A tyrosine on one strand of the target, a SET domain-containing protein from Chitinophagales, lies against the first helix of a 63-residue, three-helix minibinder. The structures described here are computed, and every gain or loss in binding is a prediction rather than a measurement.

Target sequence: MELLENQLTVKISTLPNAGKGLFTKKAIIKGDKIVEYTGKITTWKEVEHTEGTNPYIFYVNKNHVIDASKDESSIAKYANDARGLTRITGLVNNTEFVEEGTRVFLIATKDIPKGGEIFVGYGKEYWDTVKFNMKIDKDAAAKKAAGTKKKKKKAKK

Starting binder sequence: MKDEIIRFMFRVLRKYRNAPKEYKKAMAELIEEVDESDSEEDQREILKEFLKVVQIIREEAKQ

A model of the two together, with the target as the first chain:
Amino acid sequence: MELLENQLTVKISTLPNAGKGLFTKKAIIKGDKIVEYTGKITTWKEVEHTEGTNPYIFYVNKNHVIDASKDESSIAKYANDARGLTRITGLVNNTEFVEEGTRVFLIATKDIPKGGEIFVGYGKEYWDTVKFNMKIDKDAAAKKAAGTKKKKKKAKK
Amino acid sequence: MKDEIIRFMFRVLRKYRNAPKEYKKAMAELIEEVDESDSEEDQREILKEFLKVVQIIREEAKQ
């Protein structure tokens, strides 16, 4: 593996309450292939996926699942999304996951300075899904955030 | 279509990996429901429920 892995380091993310994050010790140029999302190659049937305790599963298809949860050498799993729970002015996504067959790579979508945190965004497929959700759940922040159906039904039984 | 939805749902689960355990379990169960479904209509309805969990997580994080 001759990607940029040797210049990467894992430490506490600059995003509040995001835990560990992925950082680069040297500048990264837009278009660079940075690191592979590695882990145990397994299948959907074999991997434990029902308890929510393994968020480091990368599902390629039911016959090719990458499980990074116990792979200490897999560092791509630590890349956070800058658009997550907490938004910090000036922090933006600068990479995306790109699938090449059954292999998955972090690719720089813009230059990343020395010492910068690597943030991974989602590609077109994610945005297509969000558009679908927006058609169905307009005003979701107002009504759906209050748990419209669930919170109203579960009010102190 | 099923594979794309499951892949999307896991990307979201990873994004919110620091959310409370209860919500992550609910998300994982909904992914399993997508896998067990036989129709695209059911998969869309399950995805809607999944996104409601995400909205709850986001709302609670603001507090």
């Amino acid at each position: 593996m001759e990607l940029l892995e040797n210049q990467l380091t894992v430490k506490i993310s600059t995003l509040p309450n995001a835990g560990k994050g992925l950082f680069t010790k040297k500048a990264i140029i837009k278009g660079d292939k940075i690191v592979e999302y590695t882990g145990k190659i397994t299948t959907w049937k074999e991997v434990e996926h029902t308890e929510g305790t393994n968020p480091y599963i990368f599902y390629v298809n039911k016959n090719h699942v990458i499980d990074a949860s116990k792979d200490e050498s897999s560092i791509a799993k630590y890349a956070n999304d800058a658009r997550g729970l907490t938004r910090i002015t000036g922090l933006v996504n600068n990479t995306e996951f790109v699938e090449e067959g059954t292999r998955v790579f972090l690719i720089a979508t813009k230059d990343i300075p020395k010492g910068g945190e690597i943030f991974v965004g989602y590609g077109k497929e994610y945005w297509d899904t969000v558009k679908f959700n927006m058609k169905i759940d307009k005003d979701a922040a107002a009504k759906k955030a209050a748990g419209t159906k669930k919170k109203k039904k579960k009010a102190k039984k | 279509m099923k594979d794309e939805i499951i892949r999307f749902m896991f990307r979201v689960l990873r994004k919110y990996r620091n959310a409370p355990k209860e919500y992550k379990k609910a998300m994982a169960e909904l992914i399993e429901e997508v896998d067990e479904s036989d129709s695209e209509e059911d998969q869309r309805e399950i995805l809607k429920e999944f996104l409601k969990v995400v909205q709850i997580i986001r709302e609670e994080a603001k507090q």

That tyrosine is the target's Tyr59, and its neighbors include Trp44, Ile57 and Phe58. In the starting model, binder helix 1 runs from this patch past the target's Tyr122 and Tyr126 to the loop bearing Leu85. Helix 2 lies beside the target's Trp44 and the loop from His49 to Gly52, while helix 3 touches the target helix around Asn133. Each round makes one mutation in the binder and compares it with the baseline, the best design up to that point.

## Round 1: Q55E

Q55E, in helix 3, leaves predicted binding essentially unchanged. Neither glutamine nor glutamate holds a steady contact with the target, so the added negative charge has no evident partner. Elsewhere, the binder's Arg44 and Lys48 gain packing against the target's Asn133 and Asp137, while the backbone of binder Arg11 loses a hydrogen bond to target Tyr122. The starting design remains the baseline.

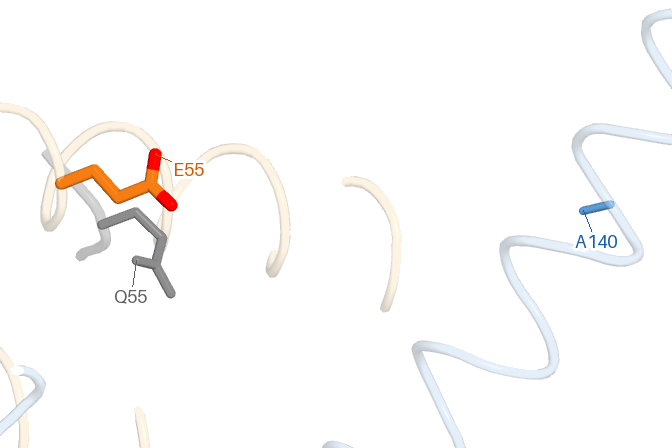
Q55E is shown near the target's Ala140, with the old side chain in gray, the new one in orange and target residues in blue. Only one of the repeated predictions is pictured each time, with dashes for its possible hydrogen bonds; the text follows the consensus of the predictions, so the two can differ.

## Round 2: D3L

D3L, near the start of helix 1, is predicted to destabilize the complex. The binder's Asp3 hydrogen-bonds to the target's Tyr59 and packs against both Tyr59 and Asn61. Leucine is similar in size, but its side chain cannot accept a hydrogen bond, and losing that polar anchor is a plausible cause. The mutant yields no reliable bound structure, so its contacts cannot be examined. Asp3 stays.

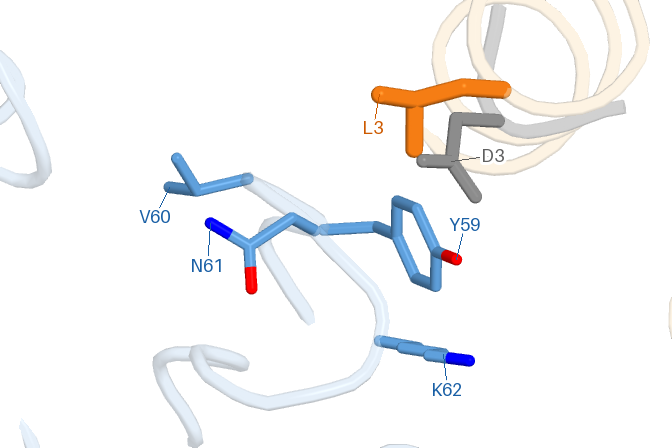
D3L is shown with the target's Tyr59, Val60, Asn61 and Lys62.

## Round 3: R58E

With R58E, near the end of helix 3, the design is expected to be a stronger binder. Arg58 has no persistent contact with the target. Glutamate packs against the target's Leu85 and forms hydrogen bonds to the backbone of Leu85 and Thr86, as well as to the Thr86 side chain. A carboxylate can accept bonds from backbone amides and hydroxyl groups, which probably suits this loop better than the donor-rich arginine does.

The binder also shifts on the target. Its Arg11 gives up a salt bridge with target Glu99 and packs on Phe97. Its Arg14 trades a hydrogen bond to the backbone of target Ile57 for one to the backbone of Lys77, and gains packing on Tyr56. Its Phe10 loses touch with target Tyr59. The predicted gain may therefore reflect the new placement as well as the new bonds. R58E enters the baseline.

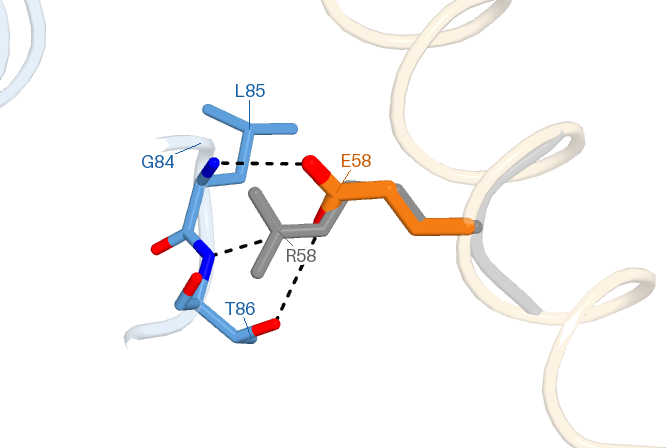
R58E is shown with the target's Gly84, Leu85 and Thr86, with the old binder laid onto the new pose.

## Round 4: K48R

K48R, in helix 3, makes no appreciable difference to predicted binding. Lysine packs against the target's Met134, whereas arginine packs against Asp137 and forms a salt bridge with it. Ion pairs near the edge of an interface compete with water and often add little, and this one also comes at the cost of the methionine contact. The baseline keeps Lys48.

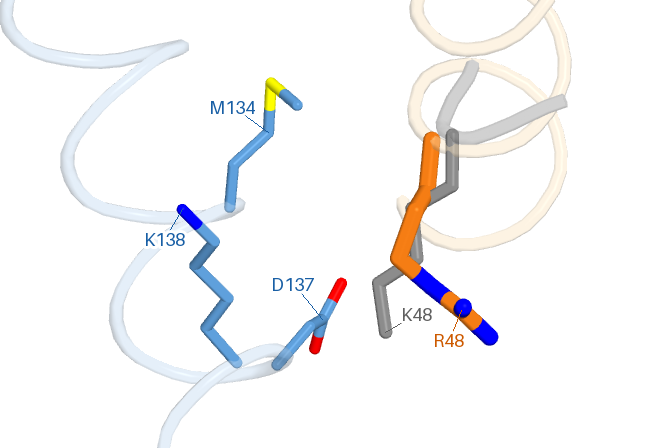
K48R is shown with the target's Met134, Asp137 and Lys138.

## Round 5: E41Y

The complex is predicted to be about as stable with E41Y as without it. Position 41, early in binder helix 3, makes no lasting contact with the target as either glutamate or tyrosine. An aromatic ring helps mainly when it has a surface to lie against, and it appears to find none here. The mutation is not carried forward.

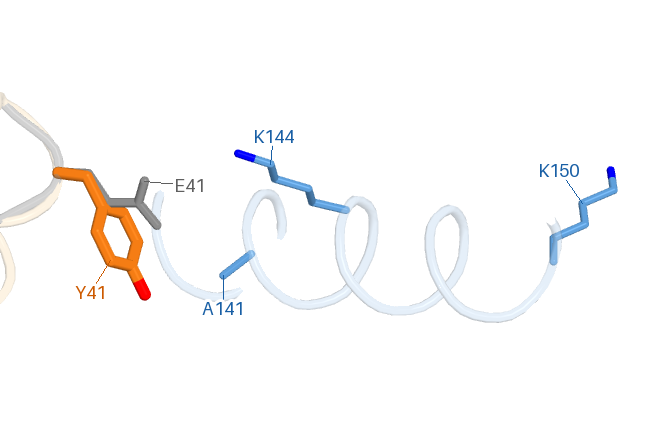
E41Y is shown with the target's Ala141, Lys144 and Lys150.

## Round 6: V12K

V12K, in helix 1, is predicted to diminish binding. The binder's Val12 packs against the target's Trp127. Lysine gives up that contact and instead hydrogen-bonds to the backbone of target Arg83, and the binder moves. Its Arg7, Arg11 and Arg14 lose their respective contacts with the target's Tyr59 backbone, Phe97 and Lys77 backbone, although the backbone of its Glu4 gains a hydrogen bond to target Tyr126.

The likely explanation is that a compact nonpolar side chain fits against the tryptophan, while a long charged one unsettles the helix around it. Val12 is retained.

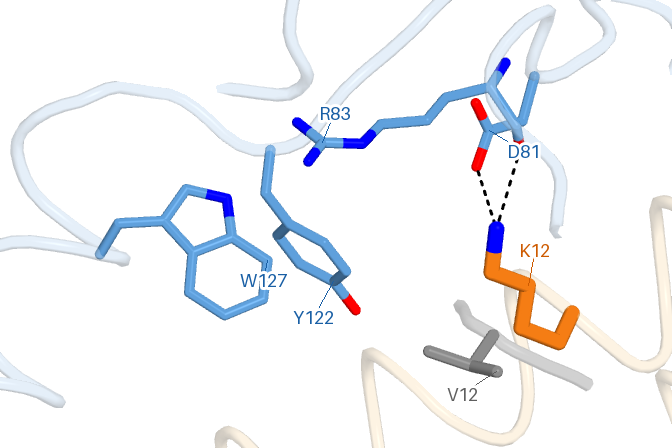
V12K is shown with the target's Asp81, Arg83, Tyr122 and Trp127.

## Round 7: V54I

Predicted binding holds steady with V54I, in helix 3. Both side chains pack against the target's Leu85, and the extra carbon of isoleucine reaches no new partner. The binder's Arg7 loses its packing on target Phe58, with no evident overall cost. Either branched nonpolar residue seems to serve here, and the baseline keeps valine.

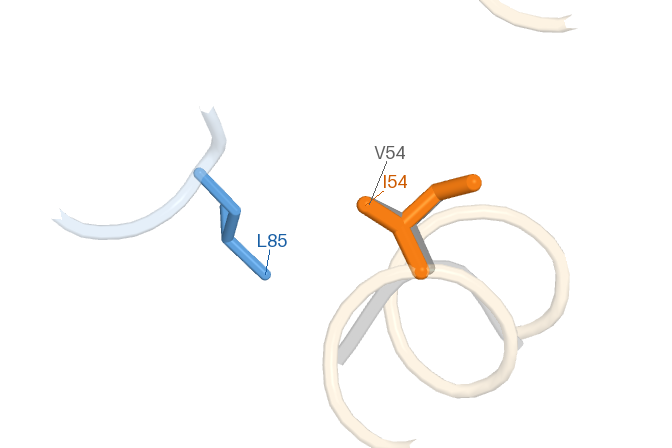
V54I is shown beside the target's Leu85.

## Round 8: D42E

D42E, early in helix 3, is expected to bind about as well as the baseline. It preserves the charge and lengthens the side chain by one carbon, but neither residue engages the target consistently. The binder's Arg7 loses contacts with the target's Phe58 and Tyr59 backbone, again without a clear effect. Asp42 remains.

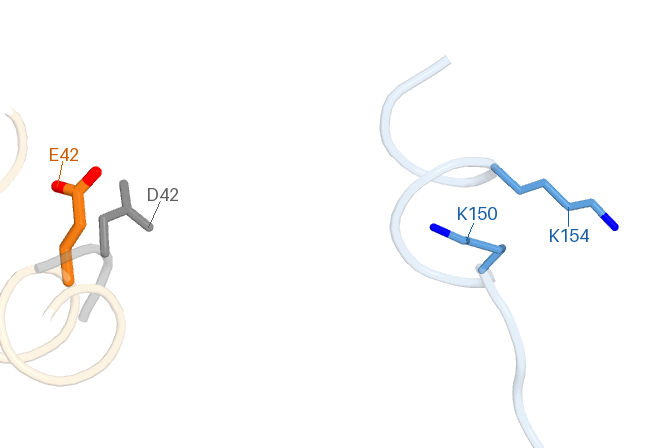
D42E is shown with the target's Lys150 and Lys154.

## Round 9: R17F

R17F, in the loop after helix 1, is predicted to stabilize the complex. Arginine is well connected here: it hydrogen-bonds to the target's Tyr56 and Asn80 and to the backbone of Ala18 and Lys20, and it packs on Pro55 and Tyr56. Phenylalanine makes none of those hydrogen bonds and instead rests against the target's Thr53 and Pro55.

Aromatic rings pack well against proline and shed water more cheaply than a charged group, which may explain the result. Other binder residues also adjust. Arg14 takes over a hydrogen bond to target Asn80 while leaving Phe97, Arg7 gains one to target Tyr122, and Asn18 moves its bond from the backbone of target Ala18 to that of Asn17. Binder Leu13 no longer packs on Pro55. R17F joins R58E in the baseline.

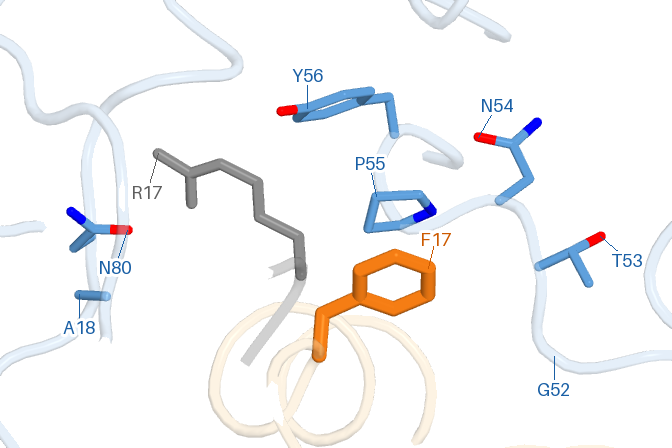
R17F is shown with target residues including Thr53, Pro55, Tyr56 and Asn80.

## Round 10: I5L

Predicted binding is weaker with I5L, in helix 1. Isoleucine packs against the target's Tyr126, while leucine has no stable contact with the target. The two are isomers, so the difference probably comes from shape: branching next to the backbone may place carbon atoms where the tyrosine ring can meet them. New packing between binder Lys25 and target Glu51 does not make up the loss, and Ile5 is kept.

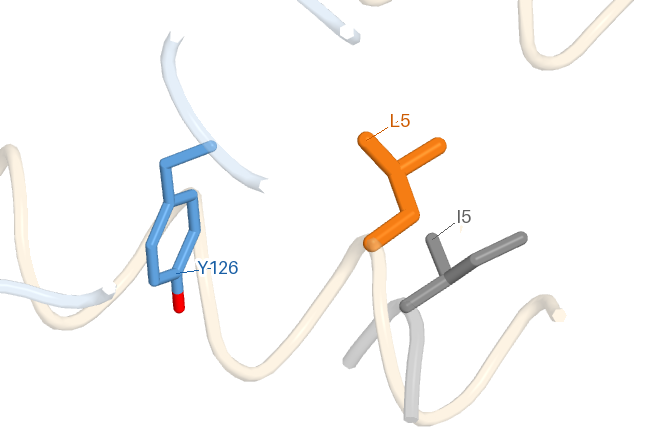
I5L is shown beside the target's Tyr126.

## Round 11: F10H

F10H, in the middle of helix 1, is predicted to destabilize the complex severely. In the current baseline, the binder's Phe10 packs among the target's Trp44, His49, Ile57 and Tyr59. Histidine keeps only Trp44 and Ile57, and the binder shifts. Its Ile6, Arg7 and Arg11 lose packing on the target's Trp44, Glu99 and Tyr122, respectively, while its Arg11 and Arg14 find new hydrogen bonds to the target backbone.

This largely nonpolar patch seems poorly suited to a smaller ring whose nitrogens need hydrogen-bond partners. The baseline retains Phe10.

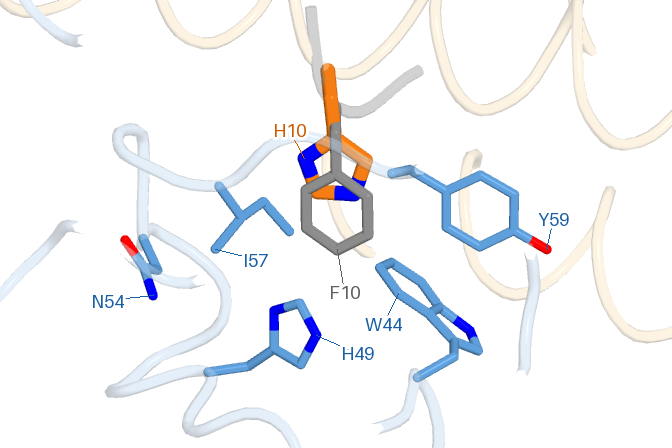
F10H is shown with the target's Trp44, His49, Asn54, Ile57 and Tyr59.

## Round 12: D35H

The design carrying D35H, in helix 2, is predicted to bind more tightly. Aspartate hydrogen-bonds to the target's Trp44 and packs against it. Histidine preserves both interactions and adds the same pair with the target's Tyr59, bridging the two aromatic residues.

The imidazole ring offers a flat packing surface along with polar nitrogens, and here, unlike at position 10, it finds hydrogen-bond partners. That plausibly outweighs the packing lost between binder Ile6 and target Trp44 and between binder Phe10 and target His49. D35H is added to the baseline.

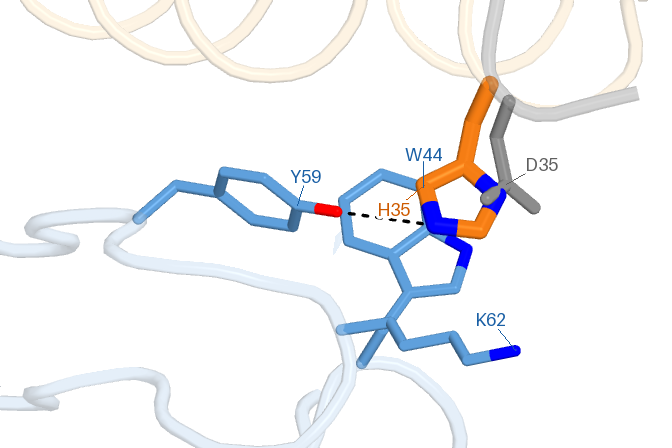
D35H is shown with the target's Trp44, Tyr59 and Lys62.

## Round 13: R7L

R7L, in helix 1, is expected to make a much weaker binder. Arg7 packs against the target's Phe58, Tyr59, Glu99 and Tyr122, forms a salt bridge with Glu99, and hydrogen-bonds to Tyr122 and the backbone of Val60. Leucine is shorter and can supply neither the charge nor the hydrogen bonds.

No dependable placement emerges for the mutant, so the explanation rests on the original contacts. They suggest that this site needs both the long stem and the charged tip of arginine. Arg7 stays in place.

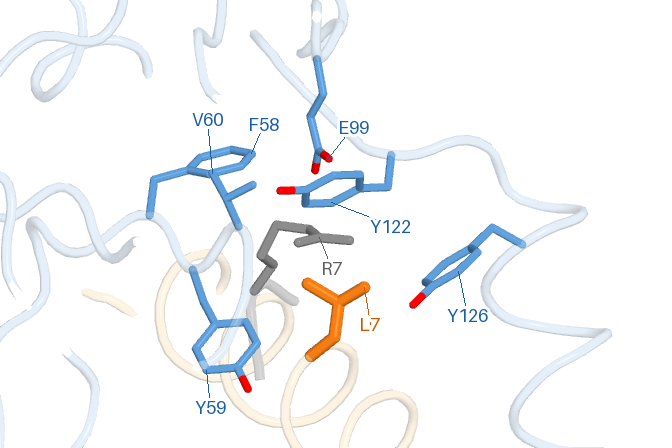
R7L is shown with the target's Phe58, Tyr59, Val60, Glu99, Tyr122 and Tyr126.

## Round 14: L13S

With L13S, late in helix 1, the design is predicted to bind more weakly. Leucine only grazes the target's Gly52 and Asn54, and serine makes no regular contact. Binder Glu32 exchanges its hydrogen bond to target His49 for packing on Trp44. These small changes do not clearly explain the outcome. Leucine may help support the binder's own fold, since serine is smaller and less favorable in a helix. The baseline keeps Leu13.

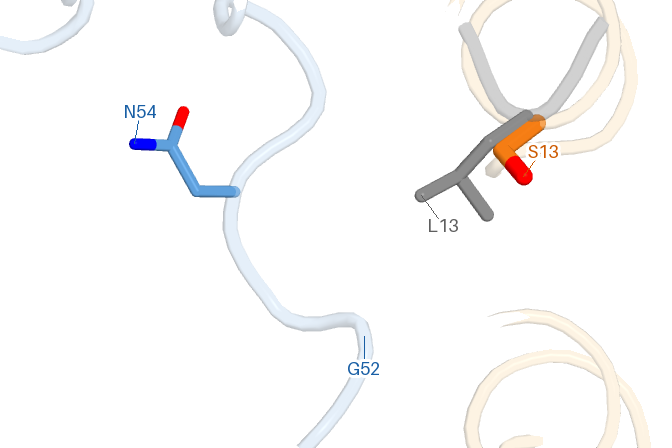
L13S is shown with the target's Gly52 and Asn54.

## Round 15: L47E

L47E, in helix 3, is predicted to diminish binding sharply. Leucine packs against the target's Tyr126 and Val130. Glutamate replaces that packing with a hydrogen bond to Tyr126, which is probably poor compensation for bringing a charge onto a nonpolar surface.

The binder's Phe8 also loses target Tyr122, and its Tyr16 loses a hydrogen bond to the backbone of target Leu85. New contacts from binder Arg14, Asn18 and Lys24 to the target's loops do not offset these losses. Leu47 is retained.

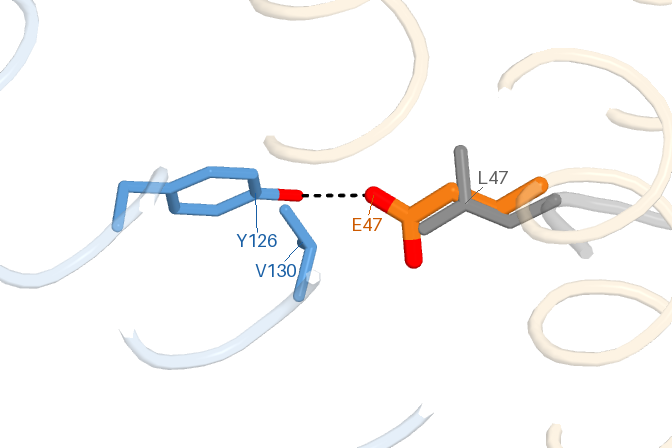
L47E is shown with the target's Tyr126 and Val130.

## Round 16: F10A

F10A, in helix 1, is predicted to destabilize the complex. Phenylalanine packs on the target's Trp44, Ile57 and Tyr59, and alanine is too short to hold any of them. Binder Arg7 also loses target Tyr122, and binder His35 loses its hydrogen bond to target Trp44. The binder's Phe8 gains target Val130, and its Glu32 gains Trp44 and Thr50.

The predicted loss is less severe than with histidine, although the baselines differ. Both results fit a need for a large nonpolar side chain, and a poorly matched polar ring may cost more than an empty space. Phe10 remains.

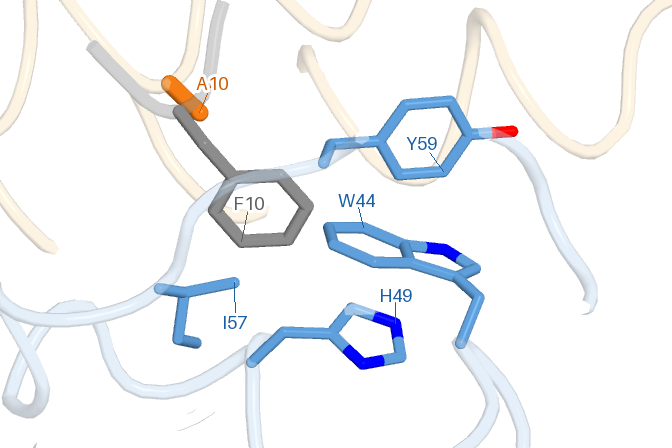
F10A is shown with the target's Trp44, His49, Ile57 and Tyr59.

## The final design

The best design combines R17F, D35H and R58E. It is expected to be a much stronger binder than the starting design, and its interface is modelled with confidence.

Final binder sequence: MKDEIIRFMFRVLRKYFNAPKEYKKAMAELIEEVHESDSEEDQREILKEFLKVVQIIEEEAKQ

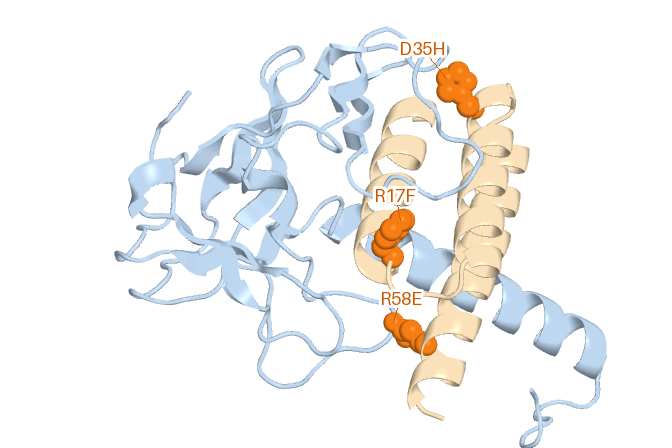
The final complex is shown with the target in pale blue, the binder in pale orange and the side chains that differ from the start as orange spheres.

## What the target wants from a binder

The predictions favor an interface built around binder helix 1. Arginine at position 7 links the target's Val60, Glu99 and Tyr122, a large nonpolar ring at 10 covers Trp44, Ile57 and Tyr59, and aspartate at 3 offers Tyr59 a hydrogen bond. Nonpolar side chains suit the target helix carrying Tyr126, Trp127 and Val130, with the binder supplying Ile5, Val12 and Leu47. Leucine is also preferred to serine at 13, possibly for the sake of the fold.

Around this core, the models favor an aromatic ring at binder position 17 against the target's Pro55, histidine at 35 between Trp44 and Tyr59, and a carboxylate at 58 facing the Leu85 and Thr86 loop. The substitutions tried at 41, 42, 48, 54 and 55 make little predicted difference.

The changes to avoid, by these predictions, are a charge at 12 or 47, a small or polar residue at 10, and leucine at 3, 5 or 7. A new hydrogen bond or salt bridge does not by itself bring stronger predicted binding, particularly when it replaces nonpolar packing.